Interviewer: The binder covers a surface of helices and neighbouring loops on a Halobacterial output domain-containing protein from Haloarcula. The target sequence is: MKRPVDPSTPVHIAVKETIAALEDCHPTQLGSLEMVVDGERLDAVLDAPSEELPMLFQYCGYTVSVDDTGTLCVEN

The starting antibody Fv, numbered sequentially along each chain, is: VH: QVHLVQSGAEVKKPGASVKVSCKASGYNVRNSPIHWVRQAPGQRLEWMGWIHLGRRATRYSQKFQDRVTITRDTSASTAYMELSSLRSEDTAVYYCALIDRRSDYNGLGIWGQGTMVTVSS VL: DIVMTQSPDSLAVSLGERATINCKSSQNLSPFSKTVIRLAWYQQKPGQPPKLLFYWASSRASGVPDRFSGSGSGTDFTLTISSLQAEDVAVYYCHQNGQYPYTFGGGTKVEIK

Computed backbone of the complex, before any changes:
């Protein structure tokens, strides 16, 4: 699944909402995102140098990536 | 700890403009937009727009788009809301607020103290 | 624009009794999922900014007492105070942040009977 992240939403919240929708569960039922990625770095992803992108990590059995255009990709 | 401090109360005449400041402090405040919300006496809260401190992204409510300008000063971690062509119905408390990223809340968890703007002839 | 309609406009409840506040949206607040709902509840006391109580309809913000609960899906949402306390006297607002412009309900004033 690919989607742009609305700037009004912190990236870490957008990740939780996207995966909760895929899992058909409440976002609060997901494990702690801080256990797999630095939340501060994730939320600042669009300010990161292009050589550090895309940001890639595993969460809830999904491969999650965020690129420099603000596109969130979630695949299993 | 993230907190928001707003500029003081203002009294304006109809037709004037007002510029309210909202200084953000705390870790990574640049990662969540600062929203502007107003409340006229006895009325509901009304969302006006937001500005992202880190990315210069801005969004306005269509109702205010012709009269409101939301800006920022990144070096001061401050957002500004300017409302022009003031009328008496613009008398309200103006708040800034943001989503508290540390608590994973999808809701406005941190609010400024509010700025009373009174428009009277 | 999504219209948020609260009922009642005000209610008076005896200490220790249940207060029930309803909020109805003019459109479904969760187009992708029944469980990801961009609906929040705020408490506002006189002279103070709003305080976040719930987000995602039913998720409790830190420091909100257990007597408060949020529920609902689709277009119909409820905030319940199971045993009203004196400090719960306030105006309560629902708020949707799923579609621009973000909109608030008209508020429900809760008073002690």
């Amino acid at each position: 699944m690919k989607r742009p992240v609305d700037p009004s939403t912190p990236v870490h919240i957008a990740v939780k909402e996207t995966i909760a929708a895929l899992e058909d569960c409440h976002p609060t039922q997901l494990g702690s995102l801080e256990m797999v990625v630095d939340g501060e770095r994730l939320d600042a992803v669009l300010d990161a140098p292009s050589e550090e992108l895309p940001m890639l990590f595993q969460y809830c059995g999904y491969t999650v990536s965020v690129d420099d255009t603000g596109t969130l990709c979630v695949e299993n | 700890q993230v907190h928001l401090v707003q500029s003081g109360a203002e009294v304006k005449k109809p037709g004037a403009s007002v510029k309210v400041s909202c200084k953000a402090s705390g870790y990574n405040v640049r990662n969540s937009p600062i929203h502007w919300v107003r409340q006229a006496p006895g009325q509901r809260l009304e969302w006006m727009g937001w500005i992202h401190l880190g990315r210069r992204a801005t969004r306005y409510s269509q109702k205010f788009q012709d009269r409101v300008t939301i800006t920022r000063d990144t070096s001061a971690s401050t957002a500004y809301m300017e409302l022009s062509s003031l009328r008496s119905e613009d008398t309200a408390v103006y708040y800034c607020a943001l989503i508290d990223r540390r608590s994973d809340y999808n809701g406005l968890g941190i609010w400024g103290q509010g700025t009373m703007v009174t428009v009277s002839s | 624009d999504i219209v948020m309609t609260q009922s009642p406009d005000s209610l008076a409840v005896s200490l220790g009794e249940r207060a029930t506040i309803n909020c109805k949206s003019s459109q479904n607040l969760s187009p992708f999922s029944k469980t990801v709902i961009r609906l929040a509840w705020y408490q506002q006391k006189p002279g103070q900014p709003p305080k976040l109580l719930f987000y995602w309809a039913s998720s409790r913000a830190s420091g909100v007492p257990d007597r408060f609960s949020g529920s609902g899906s689709g277009t119909d949402f409820t905030l319940t105070i199971s045993s009203l306390q004196a400090e719960d006297v306030a105006v309560y607002y629902c708020h949707q942040n799923g579609q621009y412009p973000y909109t608030f309900g008209g508020g429900t004033k809760v008073e002690i009977k």

Designer: Every structure here is a model, and any gain, loss or preservation of binding is computed rather than measured. Residues marked heavy or light are the antibody's; all others are the target's.

Interviewer: Heavy N31 lies against D43 and A44. Heavy R101 forms a salt bridge with D43, touches E40 and hydrogen-bonds to G39 and H12. In which direction does heavy N31Y/R101Y push predicted binding?

Designer: Upward, and this mutant becomes the parent sequence. Heavy Y31 extends to L46 and hydrogen-bonds to D47, while heavy Y101 gives up the salt bridge but hydrogen-bonds to E40. Broader coverage probably helps, though neither mutation can be credited alone.

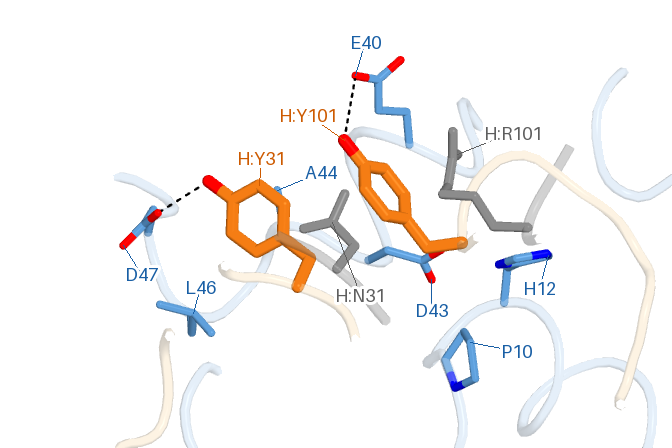
Heavy N31Y/R101Y near target E40, D43, L46 and D47, with old side chains gray, new ones orange and target residues blue. The close-ups each come from a single predicted structure, whose polar contacts are dashed; a bond that most other predictions lack is treated as absent in the text.

Interviewer: Light T35 touches D24 and hydrogen-bonds to the C25 backbone. Light W56 hydrogen-bonds to E17 and H26 and covers P27 and T28. Is the target predicted to be bound less tightly after light T35Y/W56N?

Designer: Yes, far less tightly. Light Y35 reaches H26 but loses its hydrogen bond, and light N56 only grazes H26 and P27. Asparagine probably cannot replace tryptophan's broad face.

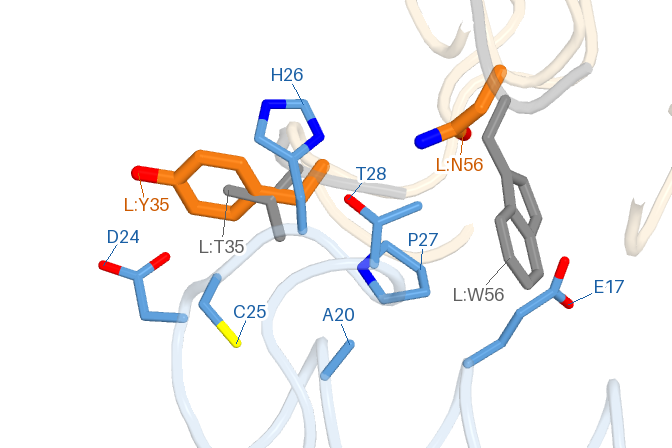
Light T35Y/W56N near target E17, C25, H26 and P27.

Interviewer: Light R38 hydrogen-bonds to T9 and forms a salt bridge with E17. Is light R38Y neutral in the predictions?

Designer: No, it's very detrimental. Tyrosine still hydrogen-bonds to E17, but the charge pairing and the T9 bond disappear, suggesting that a neutral donor isn't enough.

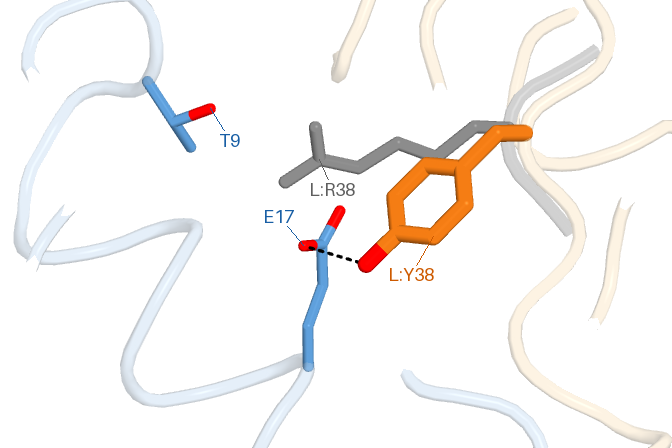
Light R38Y with target T9 and E17.

Interviewer: Heavy H52 touches P7, heavy Y101 contacts H12, E40 and D43, and light W56 spans E17 and H26 to T28. Predict how heavy H52S/Y101F with light W56R shifts affinity.

Designer: Downward; predicted affinity drops sharply. No reliable bound arrangement emerges, so I can't describe new contacts or blame one mutation.

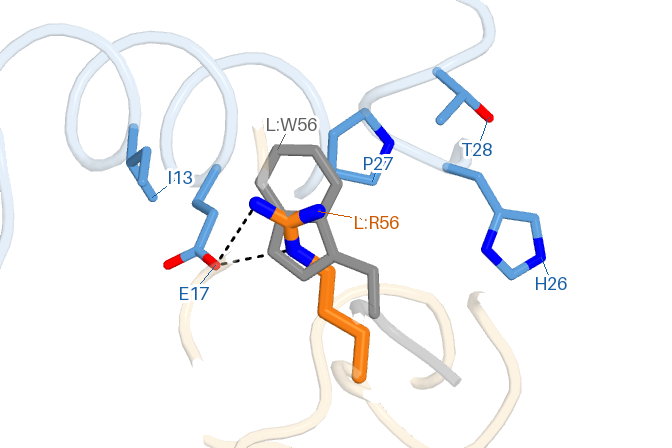
Light W56R near target E17, H26, P27 and T28.

Interviewer: Heavy S103 hydrogen-bonds to H12 through backbone. Which way does heavy S103T push predicted binding?

Designer: Nowhere; it stays about level, and the parent sequence stands. Threonine keeps that bond, though heavy Y31 loses L46 and D47. The added methyl seems tolerated.

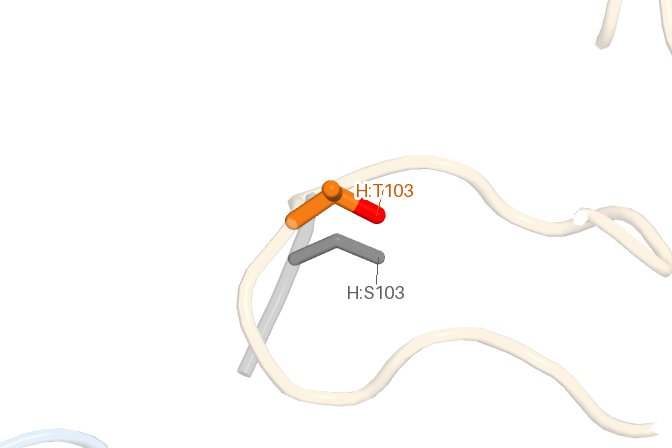
Heavy S103T, with no target residue close enough to draw.

Interviewer: Heavy R55 touches P7. Light Y100 rests on D6 and hydrogen-bonds to D6 and S8. Should we expect looser binding after heavy R55F with light Y100T?

Designer: Yes, much looser. Heavy F55 finds a hydrophobic patch of V5, P7, V11 and L46, but light T100 makes no lasting contact. Threonine is probably too short, and that loss may outweigh the new packing.

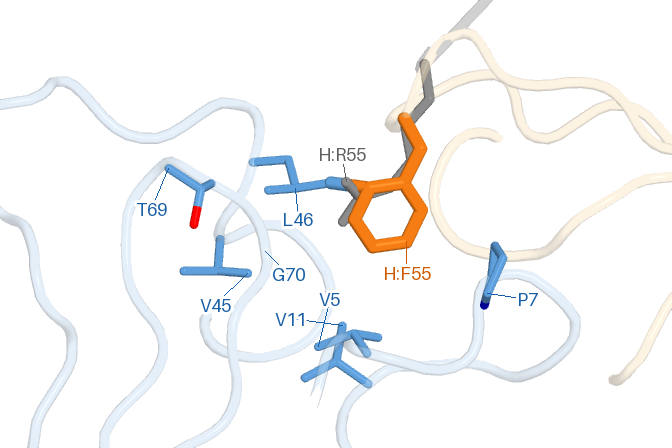
Heavy R55F near target V5, P7, V11 and L46.

Interviewer: Heavy S32 has no consistent target contact. Is heavy S32H neutral for modelled binding?

Designer: No, it's beneficial, and it joins the parent sequence. Histidine packs against P10 and D43, apparently filling space that serine cannot reach, even as heavy Y101 loses some contact.

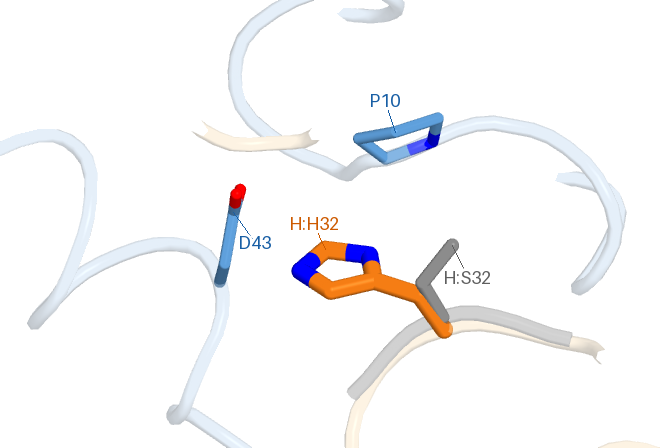
Heavy S32H with target P10 and D43.

Interviewer: Light V36 nestles against E17, A20, A21 and P27, beside light W56 on E17 and H26 to T28. Predict the affinity shift for light V36M/W56L.

Designer: Steeply downward in the prediction, with no dependable complex to inspect. Methionine may crowd the helix, or leucine may lack the ring's reach and hydrogen-bond donor.

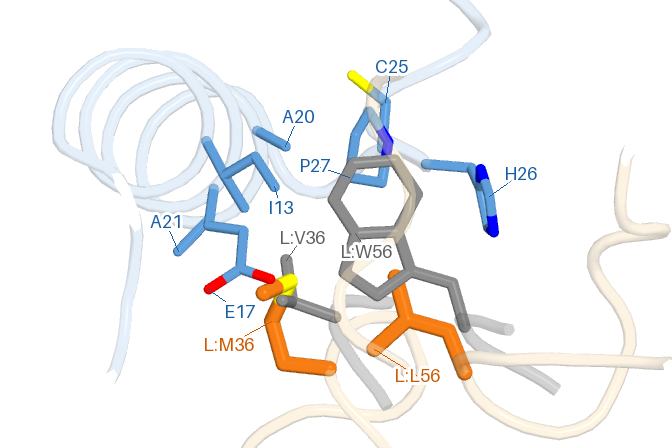
Light V36M/W56L near target E17, A20, A21 and P27.

Interviewer: Heavy Y105 only brushes I13. Light R38 pairs with E17, bonds to T9 and sits near R3. Where does heavy Y105K with light R38D push predicted binding?

Designer: Far downward. Heavy K105 also just brushes I13, while light D38 puts a negative charge beside E17. Repulsion replacing attraction is the likely cause, consistent with light R38Y, which also removes the positive charge.

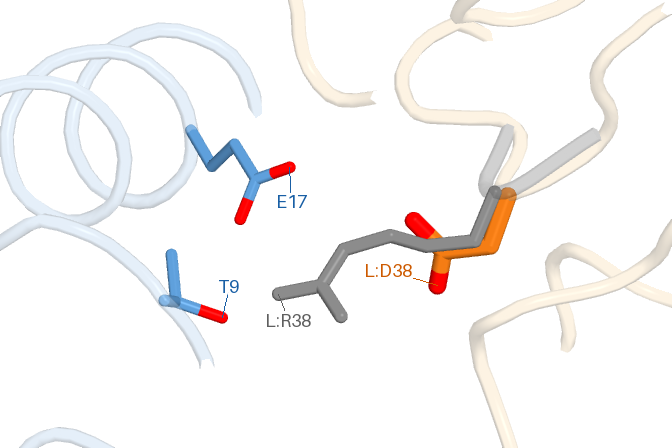
Light R38D with target T9 and E17.

Interviewer: Heavy H32 packs against P10 and D43; light T35 touches D24 and bonds to the C25 backbone. Is the modelled grip weaker after heavy H32S with light T35V?

Designer: Yes, much weaker. Heavy S32 hardly reaches P10, undoing the earlier gain. Light V35 touches D24, C25 and H26 but has no hydroxyl for the hydrogen bond. Both losses may matter.

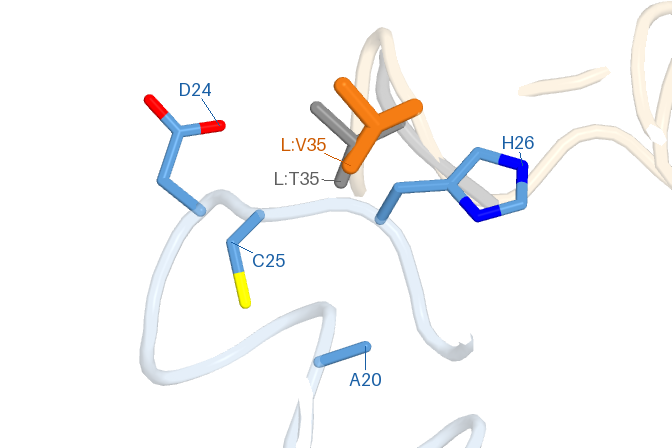
Light T35V near target D24, C25 and H26.

Interviewer: Heavy Y31 covers D43, A44 and L46 and bonds to D47. Light Y102 hydrogen-bonds to S8. Is heavy Y31R with light Y102F predicted to be neutral?

Designer: No, it's detrimental. Heavy R31 keeps A44 and forms a salt bridge with D47 but leaves D43 and L46. Light F102 touches S8 without bonding. The new charge pair apparently cannot repay those losses.

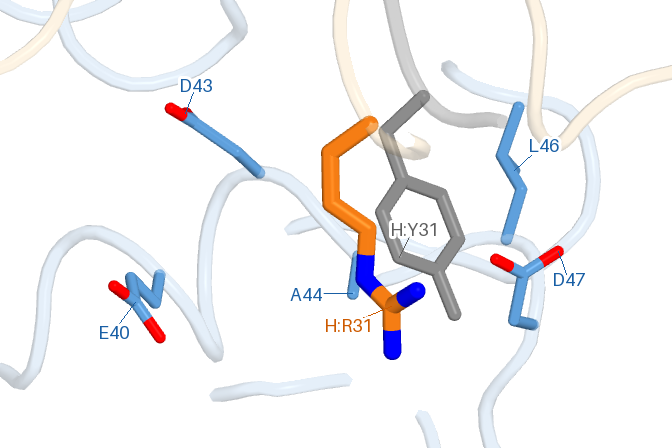
Heavy Y31R near target D43, A44, L46 and D47.

Interviewer: Heavy S103 still has its backbone bond to H12. Predict how heavy S103P shifts affinity.

Designer: Downward; affinity likely drops. Proline loses that contact, although heavy Y101 and heavy D104 gain bonds to H12. Unlike serine or threonine, it lacks a backbone NH and restricts the loop's shape, which may explain the cost.

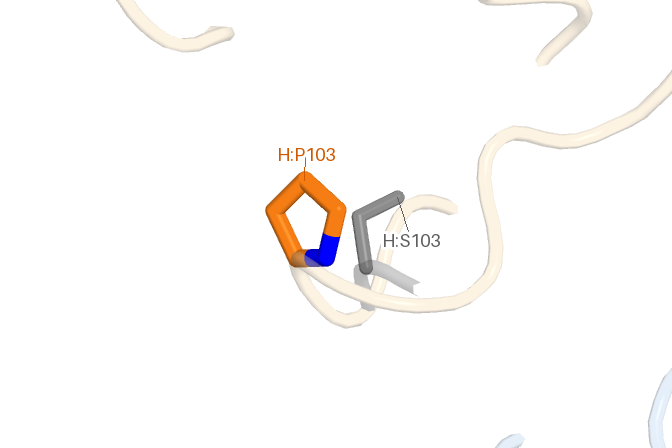
Heavy S103P, with no target residue near enough to show.

Interviewer: Heavy P33 rests on P7 and S8, and light Y100 bonds to D6 and S8. In which direction does heavy P33V with light Y100Q push computed binding?

Designer: Strongly downward. Heavy V33 keeps only S8, light Q100 scarcely reaches D6 and S8, and heavy H32 loses its packing. The hold on this target loop probably weakens from both sides.

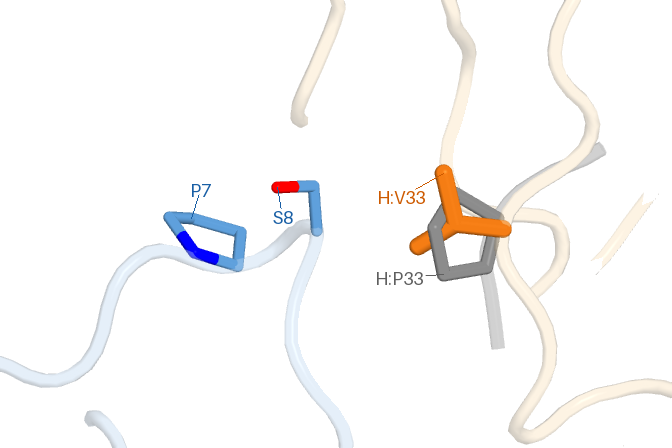
Heavy P33V with target P7 and S8.

Interviewer: Heavy S103 bonds to H12, light P31 has no stable contact, and light F32 grazes R3 and A21. Is binding predicted to be less tight after heavy S103T with light P31Y/F32L?

Designer: No, tighter, and all three enter the parent sequence. Light Y31 hydrogen-bonds to R3, light L32 packs against R3 and E17, and heavy T103 keeps its bond. Since heavy S103T alone was about neutral earlier, the light pair probably supplies the gain.

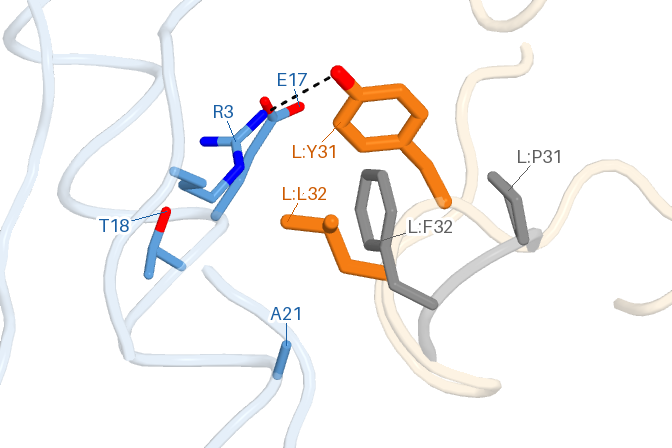
Light P31Y/F32L near target R3, E17 and A21.

Interviewer: Heavy P33 remains on P7 and S8. Is heavy P33L a neutral change in the models?

Designer: No, it's detrimental. Leucine touches the same residues, so its own contacts don't explain this. Heavy Y31 loses D43, L46 and its D47 bond, hinting that proline helps shape their shared loop.

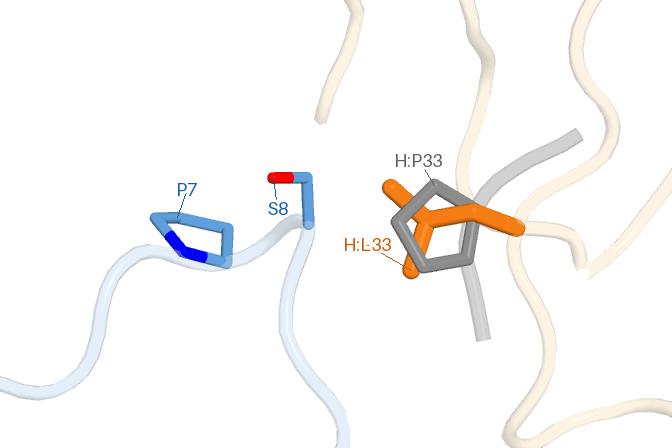
Heavy P33L with target P7 and S8.

Interviewer: Heavy D104 forms a salt bridge with K16. Predict the affinity shift for heavy D104Y.

Designer: Neither direction; affinity is likely about unchanged, and the mutation isn't kept. Tyrosine lies against H12, K16, L33 and E34, so packing seems to offset the lost charge pair.

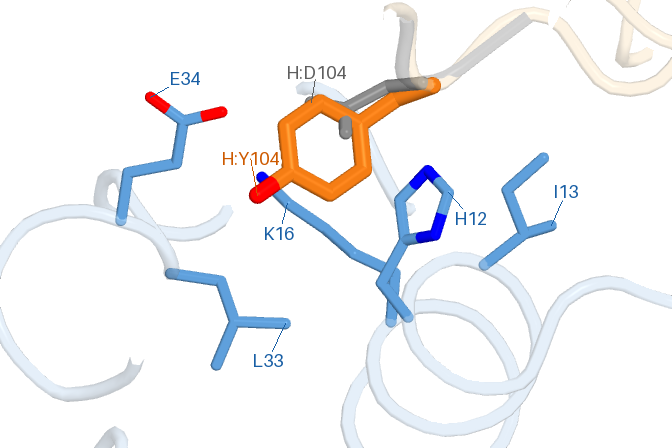
Heavy D104Y near target H12, K16, L33 and E34.

Interviewer: Heavy Y27 touched E40 at the start but has no regular contact now. Which way does heavy Y27G push predicted binding?

Designer: Nowhere much, so the parent sequence stays. Glycine makes no contact either, suggesting the ring adds little to this interface.

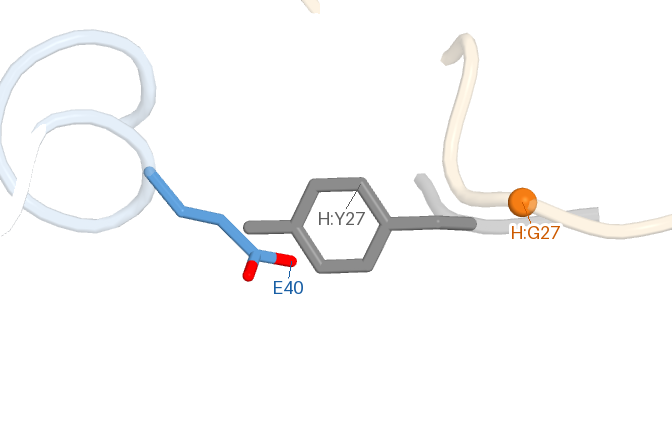
Heavy Y27G with target E40.

Interviewer: Heavy W50 covers P7 and S8, heavy H52 touches P7, and light V36 meets E17, A20, A21 and P27. Should we expect weaker binding after heavy W50L/H52M with light V36R?

Designer: Yes, far weaker. The models settle on no trustworthy complex. Losing two rings around P7 could hurt, as could forcing arginine into valine's place, but the effects can't be separated.

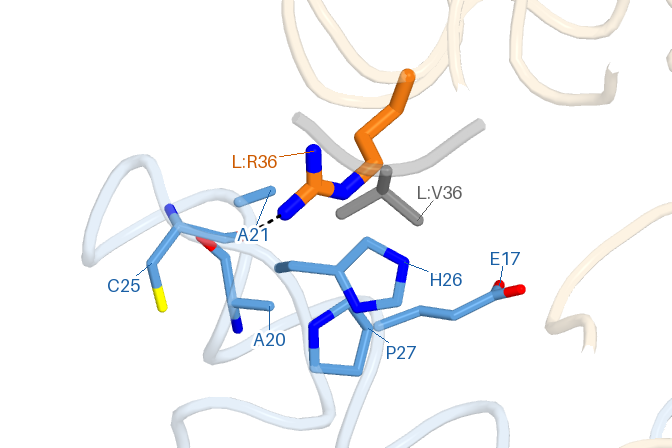
Light V36R near target E17, A20, A21 and P27.

Interviewer: Which design comes out best overall?

Designer: The one carrying heavy N31Y/S32H/R101Y/S103T and light P31Y/F32L. It is predicted to bind far better than the start, with a confidently modelled interface. Its sequence is: VH: QVHLVQSGAEVKKPGASVKVSCKASGYNVRYHPIHWVRQAPGQRLEWMGWIHLGRRATRYSQKFQDRVTITRDTSASTAYMELSSLRSEDTAVYYCALIDYRTDYNGLGIWGQGTMVTVSS VL: DIVMTQSPDSLAVSLGERATINCKSSQNLSYLSKTVIRLAWYQQKPGQPPKLLFYWASSRASGVPDRFSGSGSGTDFTLTISSLQAEDVAVYYCHQNGQYPYTFGGGTKVEIK

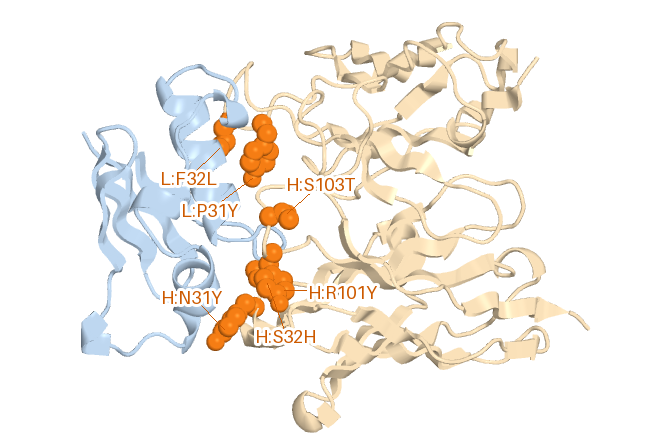
The final complex, with the target pale blue, the binder pale orange and side chains that differ from the start as orange spheres.

Interviewer: What does this target want from a binder?

Designer: The predictions favor rings over the P7, P10 and D43 to D47 region: tyrosine at heavy 31, histidine at heavy 32 and proline at heavy 33. They favor a positive charge at light 38 facing E17, and a backbone at heavy 103 that can bond to H12, as with serine or threonine.

The evidence from combined mutations is less certain. It supports tryptophan at light 56, compact valine at light 36 and threonine's hydroxyl at light 35 on the E17 to T28 surface. It also supports tyrosines at light 100 and 102 for the D6 to S8 loop, heavy W50 and heavy H52 around P7, and light Y31 with light L32 near R3. Heavy 27 and heavy 104 look more forgiving.

The predictions argue against removing the positive charge beside E17, putting proline at heavy 103, or trading well-placed aromatic rings for smaller side chains.